# Fitting a nanobody to a Spirochaetota recombinase

The nanobody in this study covered a largely helical surface of a recombinase from Spirochaetota. One helix offered a hydrophobic patch bordered by polar side chains, while nearby loops placed acidic and basic groups close together. All structures and outcomes below came from a structural model and are plausible predictions that have not been checked by experiment.

Target sequence: MKICSVASMPSAREKALKAFQRLRRYQCSDGNGIVRCISCGVSIEAKRCDGGHYEGRSNRATELENDNVWGQCKRCNGPLGGNTIAYRNRLIARIGLDRVERVEHMALAYRGDESALQLLSEVDAHRVKTKRTNKEYEQLAKAYTVLANQLAKEKCID

Starting nanobody: QVQLVESGGGLVQAGGSLRLSCAASRRGRFFFGMAWFRQAPGKEREFVAKINLVLDIITYGDSVKGRFTISRDKGKNTVYLQMDSLKPEDTAVYYCAAASPEYTSVSSKSFAYWGQGTQVTVSS

This is the structural model for those sequences.
């Protein structure tokens, strides 16, 4: 009987997403390692919260954007389906309408909205049009891990 | 607002050396990468070298491999370009560029922040 299995290996992209979401949780935390959920405002330990995507993680244009990933409690991210209306309202309050619209336009442009593409800066349009390679994802995963470990030590999180 | 300031350009004879530096004047923003590009008159902007400031991964353009060395100050957003064995073909305006916190390619379109440039002229 021939047996070949590689089904459990995470992709380079999935490694980068996991590392990025961890970094974002720690970046969102205060000096005591406490995050205020972006959607509902509840206080949570950074190690117990999610790095929640505003525009869904399947959108490769916004998947690794700082403005698109914030600390989010598991209730908002899971049972409440991301709690997107509250997310948007509090995100606008945090970073301003222009930065939220930038993320939304990037996501729309990735899905083929030409009007949204024309609103993007040259750098953001390039991000939308250009796929990351596995090598780029691997380097990002390593860099995010280094930065997250530094923050965890500084804030005594892990 | 991020400002990148290049220095160290000038006139040098072929075979000579120059050292360029680039300092970021704004703190509180981490750059994943800083890079050097150059542009000769009538030509497209060309990638010269970049460094990943988190992992210290270095990439060189083919035309400068073995002659140019990129380096950085630890703990600062300052990078250097040591340019040895200079040729008249190296004559260009040299630009410093920085990427936002994401790792980026060597394309000039991946860099959001740019300096004003410094002239390097290599005489024969």
């Amino acid at each position: 009987m021939k047996i070949c299995s590689v089904a459990s290996m995470p992709s380079a992209r999935e490694k980068a997403l996991k590392a990025f979401q961890r970094l974002r949780r720690y970046q969102c935390s205060d000096g005591n390692g406490i995050v205020r959920c972006i959607s509902c405002g509840v206080s949570i330990e950074a190690k117990r919260c999610d790095g929640g995507h505003y525009e869904g993680r399947s959108n490769r244009a916004t998947e690794l954007e700082n403005d698109n990933v914030w600390g989010q409690c598991k209730r908002c991210n899971g049972p409440l389906g991301g709690n997107t209306i509250a997310y948007r309202n509090r995100l606008i309050a945090r970073i301003g309408l222009d930065r939220v619209e930038r993320v939304e336009h990037m996501a729309l442009a990735y899905r083929g909205d030409e009007s949204a593409l024309q609103l993007l800066s040259e750098v953001d349009a390039h991000r939308v049009k250009t796929k990351r390679t596995n090598k780029e994802y691997e380097q990002l995963a390593k860099a995010y891990t280094v930065l997250a470990n530094q923050l965890a030590k500084e804030k005594c999180i892990d | 607002q991020v400002q990148l300031v290049e220095s160290g350009g000038g006139l040098v004879q072929a075979g000579g050396s120059l050292r360029l530096s680039c300092a970021a004047s704004r703190r509180g923003r981490f750059f994943f990468g800083m890079a050097w590009f150059r542009q000769a008159p009538g030509k497209e902007r060309e990638f010269v070298a970049k460094i990943n400031l988190v992992l210290d991964i270095i990439t060189y353009g083919d035309s400068v491999k073995g002659r140019f060395t990129i380096s950085r100050d630890k703990g600062k957003n300052t990078v250097y370009l040591q340019m040895d064995s200079l040729k008249p073909e190296d004559t260009a305006v040299y630009y410093c560029a920085a990427a936002s916190p994401e790792y980026t390619s060597v394309s000039s379109k991946s860099f959001a922040y740019w300096g004003q440039g410094t002239q390097v002229t290599v005489s024969s």

Residues are numbered sequentially along each chain, without an antibody numbering scheme. At the start, Phe32 in the binder's first binding loop, CDR1, lay against target Leu140, Ala143, Tyr144 and Leu147. Val54, Leu55 and Ile57 in CDR2 covered the same helix from Gln139 to Leu147. In CDR3, Glu102 sat between target Glu65 and Arg132, while Lys109 and Ser110 met target His126.

Every mutation was made in the binder. Each variant was built from and compared with the working design, the best one found up to that point.

## 1. Pro101→Leu

This CDR3 mutation was predicted to diminish binding greatly and was discarded. Pro101 had no lasting contact with the target, yet with leucine the nanobody could not be placed reliably. The contacts did not explain the loss, although the rigid proline ring may have helped to shape the loop.

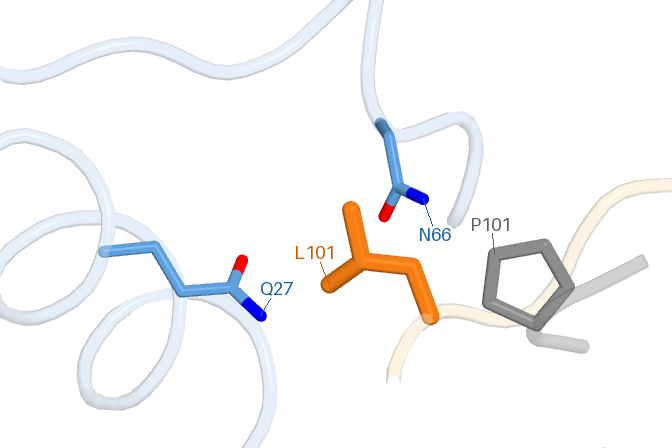
Pro101→Leu is shown with the old side chain in gray, the new one in orange, and target Gln27 and Asn66 in blue. Each close-up shows one of several predicted models, with close polar atoms joined by dashes; the discussion ignores those that don't recur across predictions.

## 2. Glu102→Asn

The modelled interaction got stronger, and Asn102 entered the working design. Glutamate had formed a salt bridge with target Arg132, but lay near the like charge of Glu65. Asparagine rested against target Leu64 and hydrogen-bonded to its backbone and to Tyr144, while its own backbone bonded to Arg132. Binder Tyr103 also settled against target Val123 and Arg127. Less repulsion and the new contacts probably outweighed the lost salt bridge.

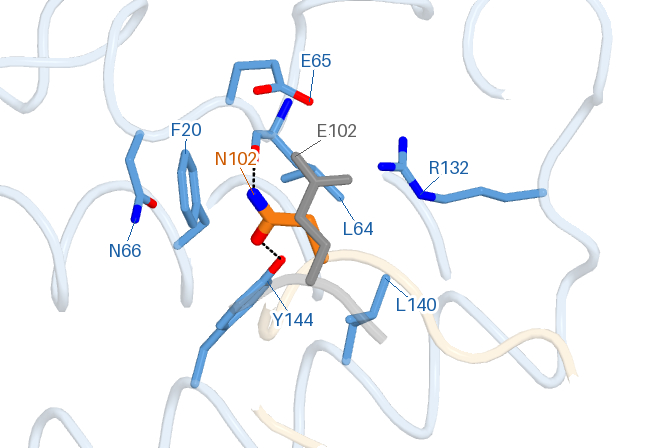
Glu102→Asn is shown among target Leu64, Glu65, Arg132 and Tyr144.

## 3. Phe32→Met/Gly33→Ser/Asn102→Gly

Together these mutations gave a predicted gain, and all were carried forward. In CDR1, Phe32 had touched target Leu140 and Ala143, whereas the flexible methionine lay against Ala143 and Tyr144. Binder position 33 made no persistent contact in either form. Gly102 gave up asparagine's side-chain contacts but kept the backbone hydrogen bond to target Arg132, and binder Ala112 gained contact with target Val123. Glycine may have eased the loop's fit, but no single mutation could be credited.

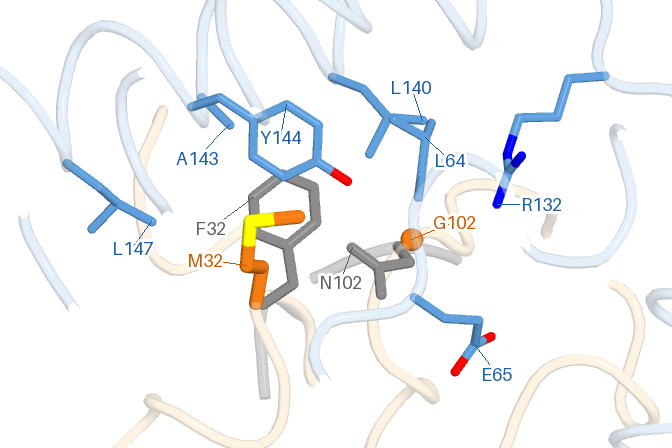
Asn102→Gly and Phe32→Met appear with target Leu64, Arg132, Leu140, Ala143 and Tyr144.

## 4. Leu55→Thr/Ile57→Tyr/Lys109→Asn

This variant was predicted to bind far worse and was set aside. In CDR2, Thr55 still met target Lys142 and Ala143, and Tyr57 stayed on target Gln139 while adding a hydrogen bond to Lys135. In CDR3, Asn109 remained on target His126, but binder Ala112 left target Val123. The shorter side chains at 55 and 109 may have buried less surface, though the contacts accounted poorly for so large a loss.

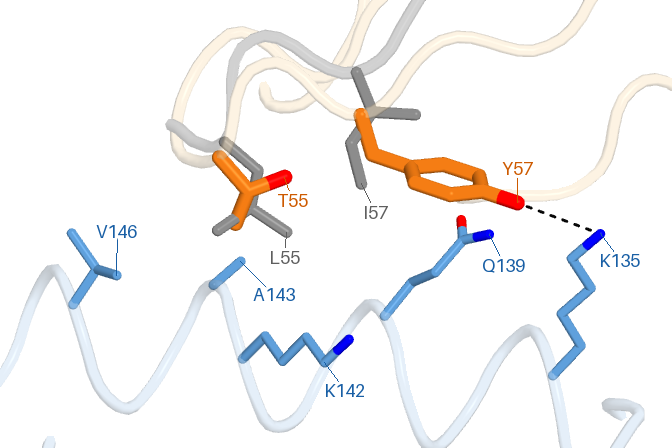
Leu55→Thr and Ile57→Tyr are drawn with target Lys135, Gln139, Lys142 and Ala143.

## 5. Ser110→Thr

The mutation was predicted to be harmless, but offered no advantage and was not kept. Serine and threonine both only grazed target His126, so an extra methyl group at this CDR3 position apparently had little to act on.

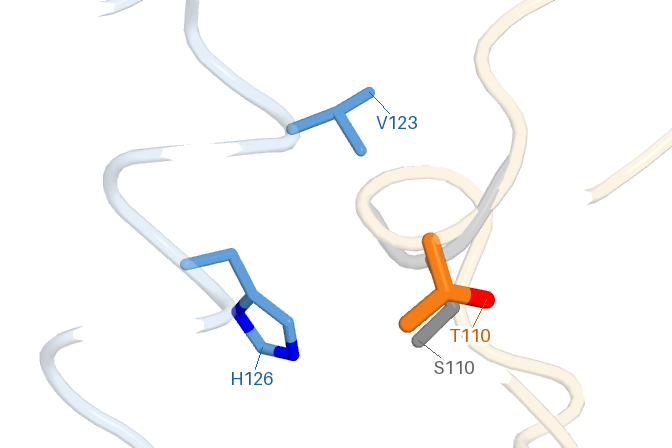
Ser110→Thr is shown with target Val123 and His126.

## 6. Tyr103→Met/Thr104→Tyr

A predicted loss followed these CDR3 mutations, leaving the working design unchanged. Tyr103 had lain against target Val123 and Arg127 and hydrogen-bonded to the Val123 backbone; methionine kept only the Arg127 contact. Thr104 had hydrogen-bonded to target Glu136 and touched both it and Leu140. The larger tyrosine still touched Glu136, but exchanged the other interactions for packing and a hydrogen bond at target Gln139. The new contacts seemingly did not repay those surrendered.

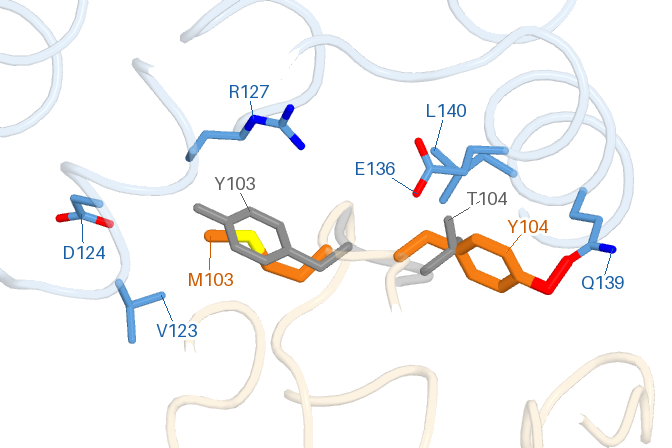
Tyr103→Met and Thr104→Tyr appear with target Val123, Arg127, Glu136, Gln139 and Leu140.

## 7. Leu55→Ser/Thr104→Ser/Phe111→Leu

The combination was predicted to be very harmful and was dropped. Leu55 had covered target Lys142 and Ala143, Thr104 had engaged target Glu136 and Leu140, and Phe111 had brushed target Val123. The variant had no dependable binding orientation from which to read new contacts. Each mutation removed nonpolar bulk, so poorer packing was a plausible cause.

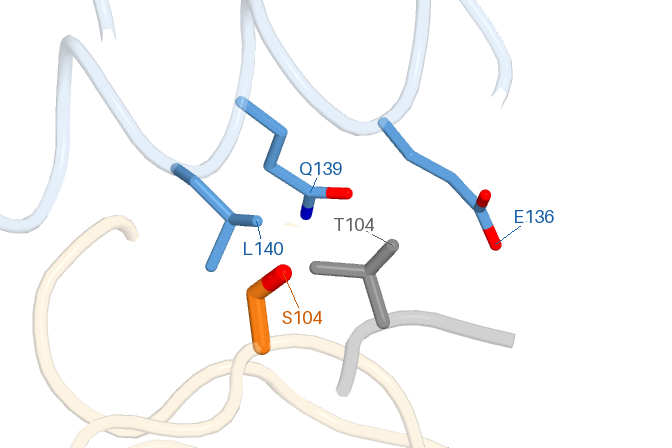
Thr104→Ser is shown with target Glu136, Gln139 and Leu140, with the variant laid onto the earlier design's pose.

## 8. Tyr103→Asp/Thr104→His/Ser110→Tyr

Here the modelled interaction got weaker, and the variant was rejected. The nanobody sat differently on the target. Asp103 lost tyrosine's packing and formed salt bridges with target Arg127 and Arg132, but approached the negative Glu65. His104 left target Glu136 and Leu140 for glancing contacts elsewhere, and Tyr110 lay on target Asp67 and Arg99 instead of near His126. The salt bridges apparently could not make up for the disrupted CDR3 fit.

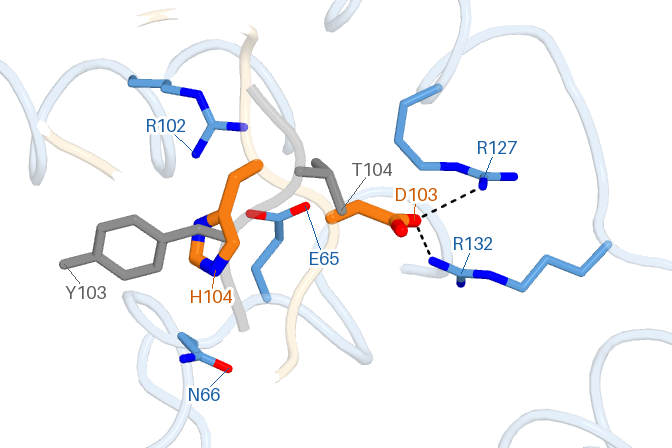
Tyr103→Asp and Thr104→His appear with target Glu65, Arg127 and Arg132, with the old binder laid onto the new pose.

## 9. Gly102→Asp/Ser105→Leu

These mutations were predicted to diminish binding sharply, and neither was kept. Asp102 lost glycine's backbone bond to target Arg132 and merely skimmed Leu140. Leu105, like serine, made only slight contact with target Glu136, now brushing His126 too. Between them, Tyr103 lost its packing against target Val123, and Thr104 its hydrogen bond to target Glu136. The changes on either side may have distorted this stretch of CDR3.

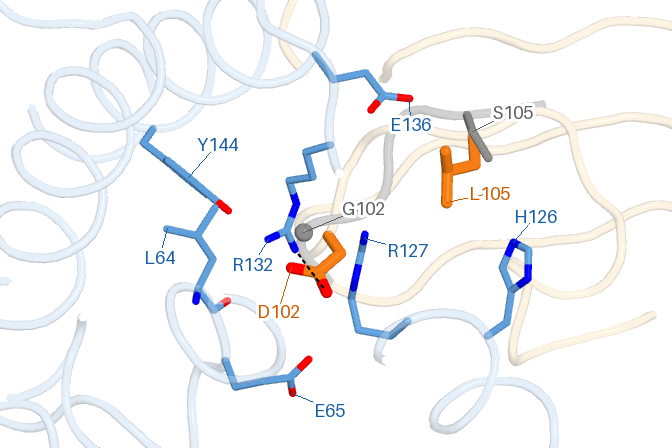
Gly102→Asp and Ser105→Leu are drawn with target Glu65, His126, Arg132 and Glu136.

## 10. Gly102→Asn/Phe111→Leu/Ala112→Asn

The variant was predicted to bind worse, so the working design stood. Asn102 preserved the backbone bond to target Arg132, adding contact with Leu64 and a hydrogen bond to Glu65. Leu111 grazed target Val123 as phenylalanine had, but the polar Asn112 lost alanine's closer fit there. Binder Thr104 also lost its bond to target Glu136. Since asparagine had been accommodated at 102 earlier, the other mutations may have contributed to the loss.

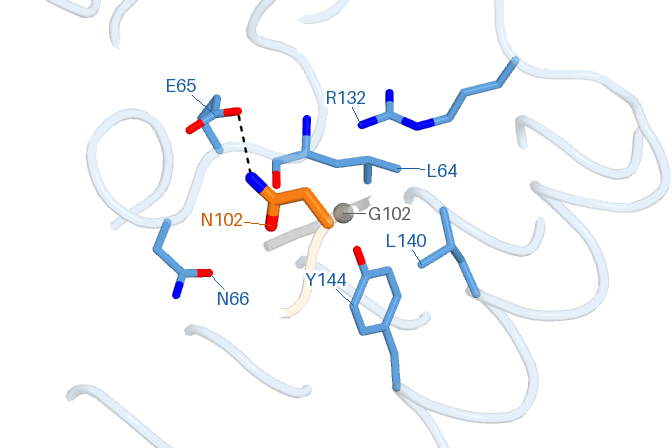
Gly102→Asn is shown among target Leu64, Glu65, Arg132 and Tyr144.

## 11. Asn52→Tyr

This CDR2 mutation was predicted to be harmful and was not retained. Asparagine had scarcely reached target Gln139, whereas tyrosine lay against Gln139 and Ala143. Binder Tyr103 also gained hydrogen bonds to target Glu65 and Asp124. These added contacts did not explain the outcome; fitting the bulky ring may have carried a cost elsewhere.

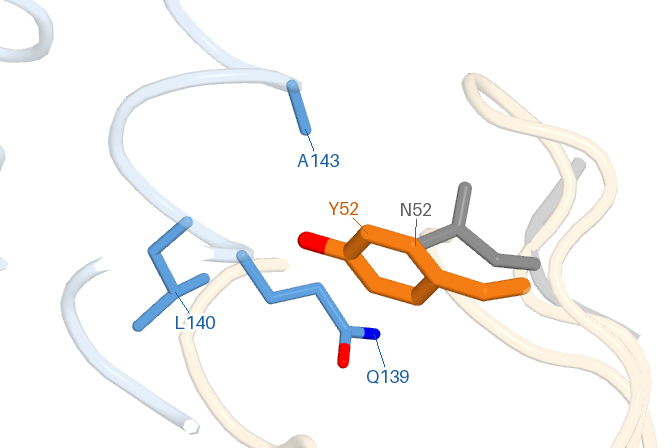
Asn52→Tyr appears with target Gln139, Leu140 and Ala143.

## 12. Gly102→Asn/Thr104→Ser/Lys109→Ser

The result was a large predicted loss, and the variant was discarded. The nanobody shifted, leaving Asn102 without the backbone bond to target Arg132 and only lightly touching Leu64 and Tyr144. Ser104 moved from target Glu136 and Leu140 to hydrogen-bond with target Glu65 and Arg102, while Ser109 lost target His126. Binder Arg29 gained a salt bridge with target Glu154, which apparently did not compensate for the displaced CDR3.

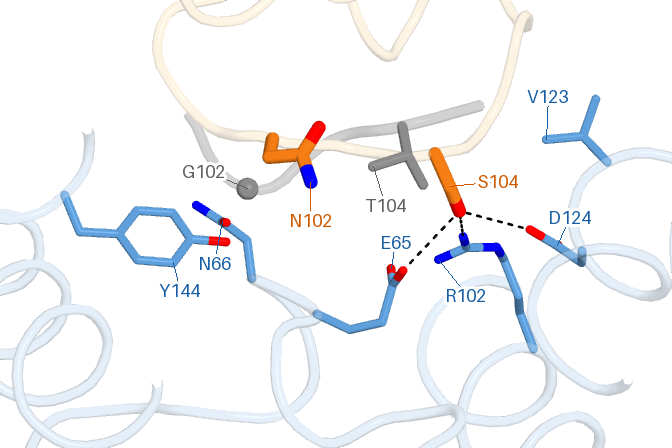
Gly102→Asn and Thr104→Ser appear with target Glu65, Arg102 and Tyr144, with the old binder laid onto the new pose.

## 13. Tyr103→Phe

Predicted binding stayed about the same, and tyrosine was retained. Removing the hydroxyl eliminated the hydrogen bond to the backbone of target Val123, but the ring still lay on Val123 and Arg127 and now reached His126. Binder Gly102 gained a backbone bond to target Arg127. This suggested that the aromatic ring mattered more than its hydroxyl.

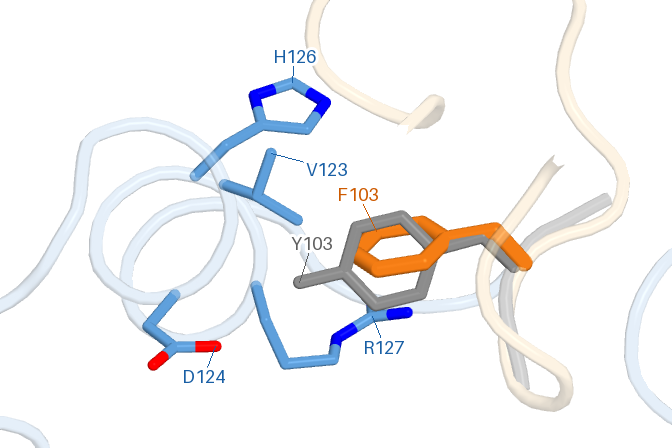
Tyr103→Phe is drawn with target Val123, Asp124, His126 and Arg127.

## 14. Arg29→Phe/Ser100→Asn/Pro101→Val

The modelled interaction got much weaker, and none of these mutations was adopted. Arg29 in CDR1 had made no stable contact, while Ser100 and Pro101 had brushed target Val123 and Glu65, respectively. No trustworthy placement emerged for the variant. The resemblance to variant 1 pointed to the missing proline, although the other mutations could not be excluded.

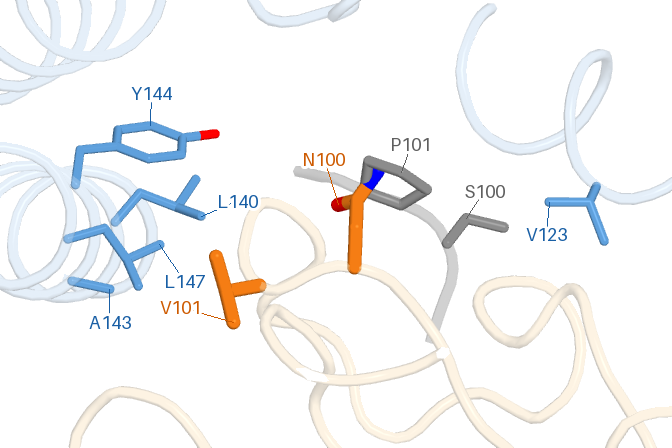
Ser100→Asn and Pro101→Val appear with target Val123, Leu140 and Tyr144, with the variant laid onto the earlier design's pose.

## 15. Arg29→Glu/Tyr103→Phe

This pair was predicted to be essentially neutral and was not carried forward. Phe103 again lay against target Val123, His126 and Arg127, and binder Gly102 again bonded to target Arg127. Position 29 had no lasting target contact with either charge, which probably explained why the outcome matched that of Tyr103→Phe alone.

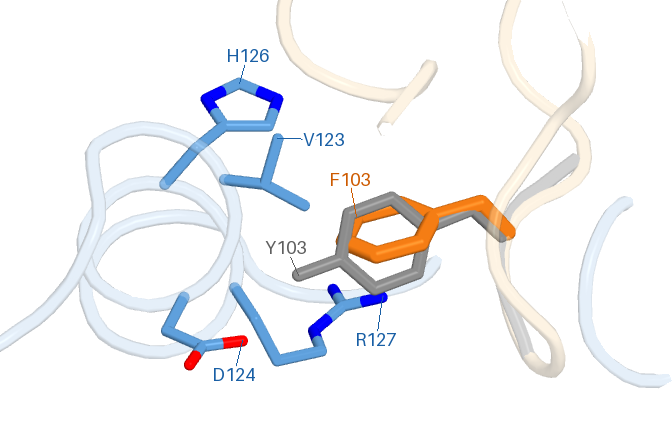
Tyr103→Phe is shown in this variant with target Val123, Asp124, His126 and Arg127.

## 16. Ile57→Thr/Ser100→Asp

These mutations were predicted to boost binding, and both joined the working design. Where Ser100 had only grazed target Val123, aspartate formed a salt bridge with Arg127. Thr57 gave up isoleucine's contact with target Gln139. Binder Tyr103 gained a hydrogen bond to target Glu65, although both it and Ala112 ceased packing against target Val123, and Thr104 lost its bond to target Glu136. The new charge pair was a likely source of the gain, but neither mutation was tested alone.

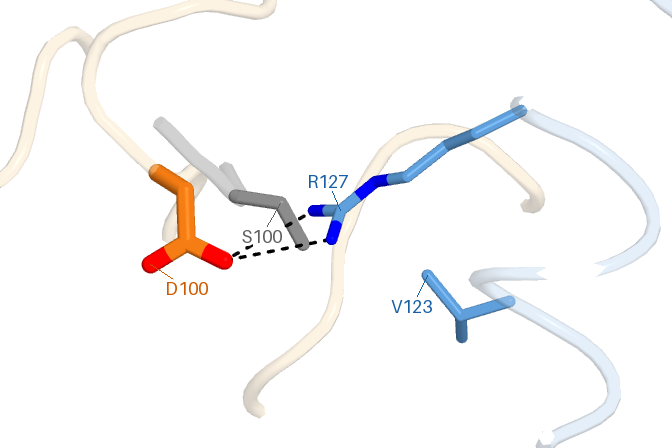
Ser100→Asp appears with target Val123 and Arg127.

## 17. Gly102→Tyr/Tyr103→Glu

A large predicted loss ruled this variant out. Tyr102 leaned on target Glu65 but lacked glycine's backbone bond to Arg132. Glu103 kept none of tyrosine's contacts with target Glu65 and Arg127, and binder Asp100 lost its salt bridge. Binder Thr104, Ser110 and Ala112 regained interactions with target Glu136, His126 and Val123, respectively. Bulk at 102 and an acid replacing the ring at 103 probably cost more than these returned.

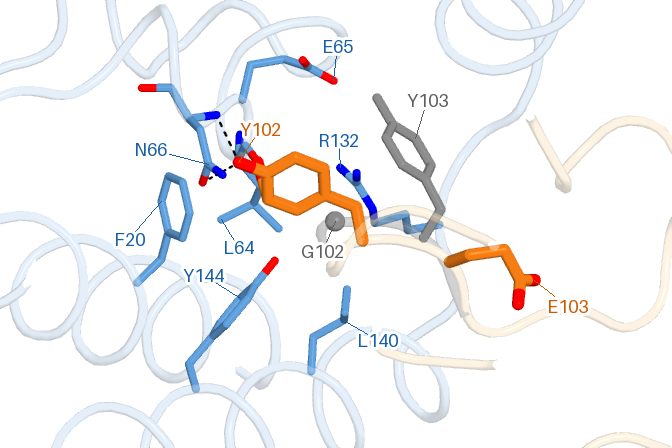
Gly102→Tyr and Tyr103→Glu are drawn with target Leu64, Glu65, Arg132 and Tyr144.

## The resulting design and what the target favored

Variant 16 was the best overall and was predicted to bind far better than the starting nanobody. It carried Phe32→Met/Gly33→Ser/Ile57→Thr/Ser100→Asp/Glu102→Gly.

Final nanobody: QVQLVESGGGLVQAGGSLRLSCAASRRGRFFMSMAWFRQAPGKEREFVAKINLVLDTITYGDSVKGRFTISRDKGKNTVYLQMDSLKPEDTAVYYCAAADPGYTSVSSKSFAYWGQGTQVTVSS

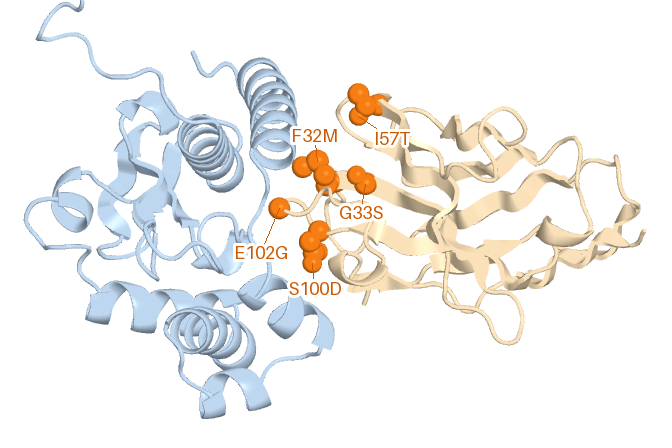
The final complex is shown with the target in pale blue, the binder in pale orange, and side chains that differ from the start as orange spheres.

The predictions favored hydrophobic cover for the target helix running through Lys142, Ala143, Tyr144, Val146 and Leu147. Binder Phe30, Met32, Val54 and Leu55 supplied it. In CDR3, Thr104 rested on target Leu140 and Lys109 on target His126. Every variant replacing Leu55, Thr104 or Lys109 was predicted to bind worse, although each also carried other mutations.

At the charged patch, the predictions favored a closely fitted CDR3. This meant an acid at 100 to pair with target Arg127, proline at 101 with its backbone bonded to target Tyr144, and glycine at 102 with its backbone bonded to target Arg132. Position 103 suited an aromatic ring against target Arg127. Phenylalanine matched tyrosine there before Asp100 was introduced, while the final tyrosine also hydrogen-bonded to target Glu65.

The predictions argued against replacing Pro101 or placing a bulky ring at binder position 52. Mostly on the evidence of combined mutations, they also disfavored an acidic or large side chain at 102 and a nonaromatic one at 103. Extra contacts alone were a poor guide: the favored designs paired charge with target Arg127, kept acids away from target Glu65, and preserved the backbone bond to target Arg132.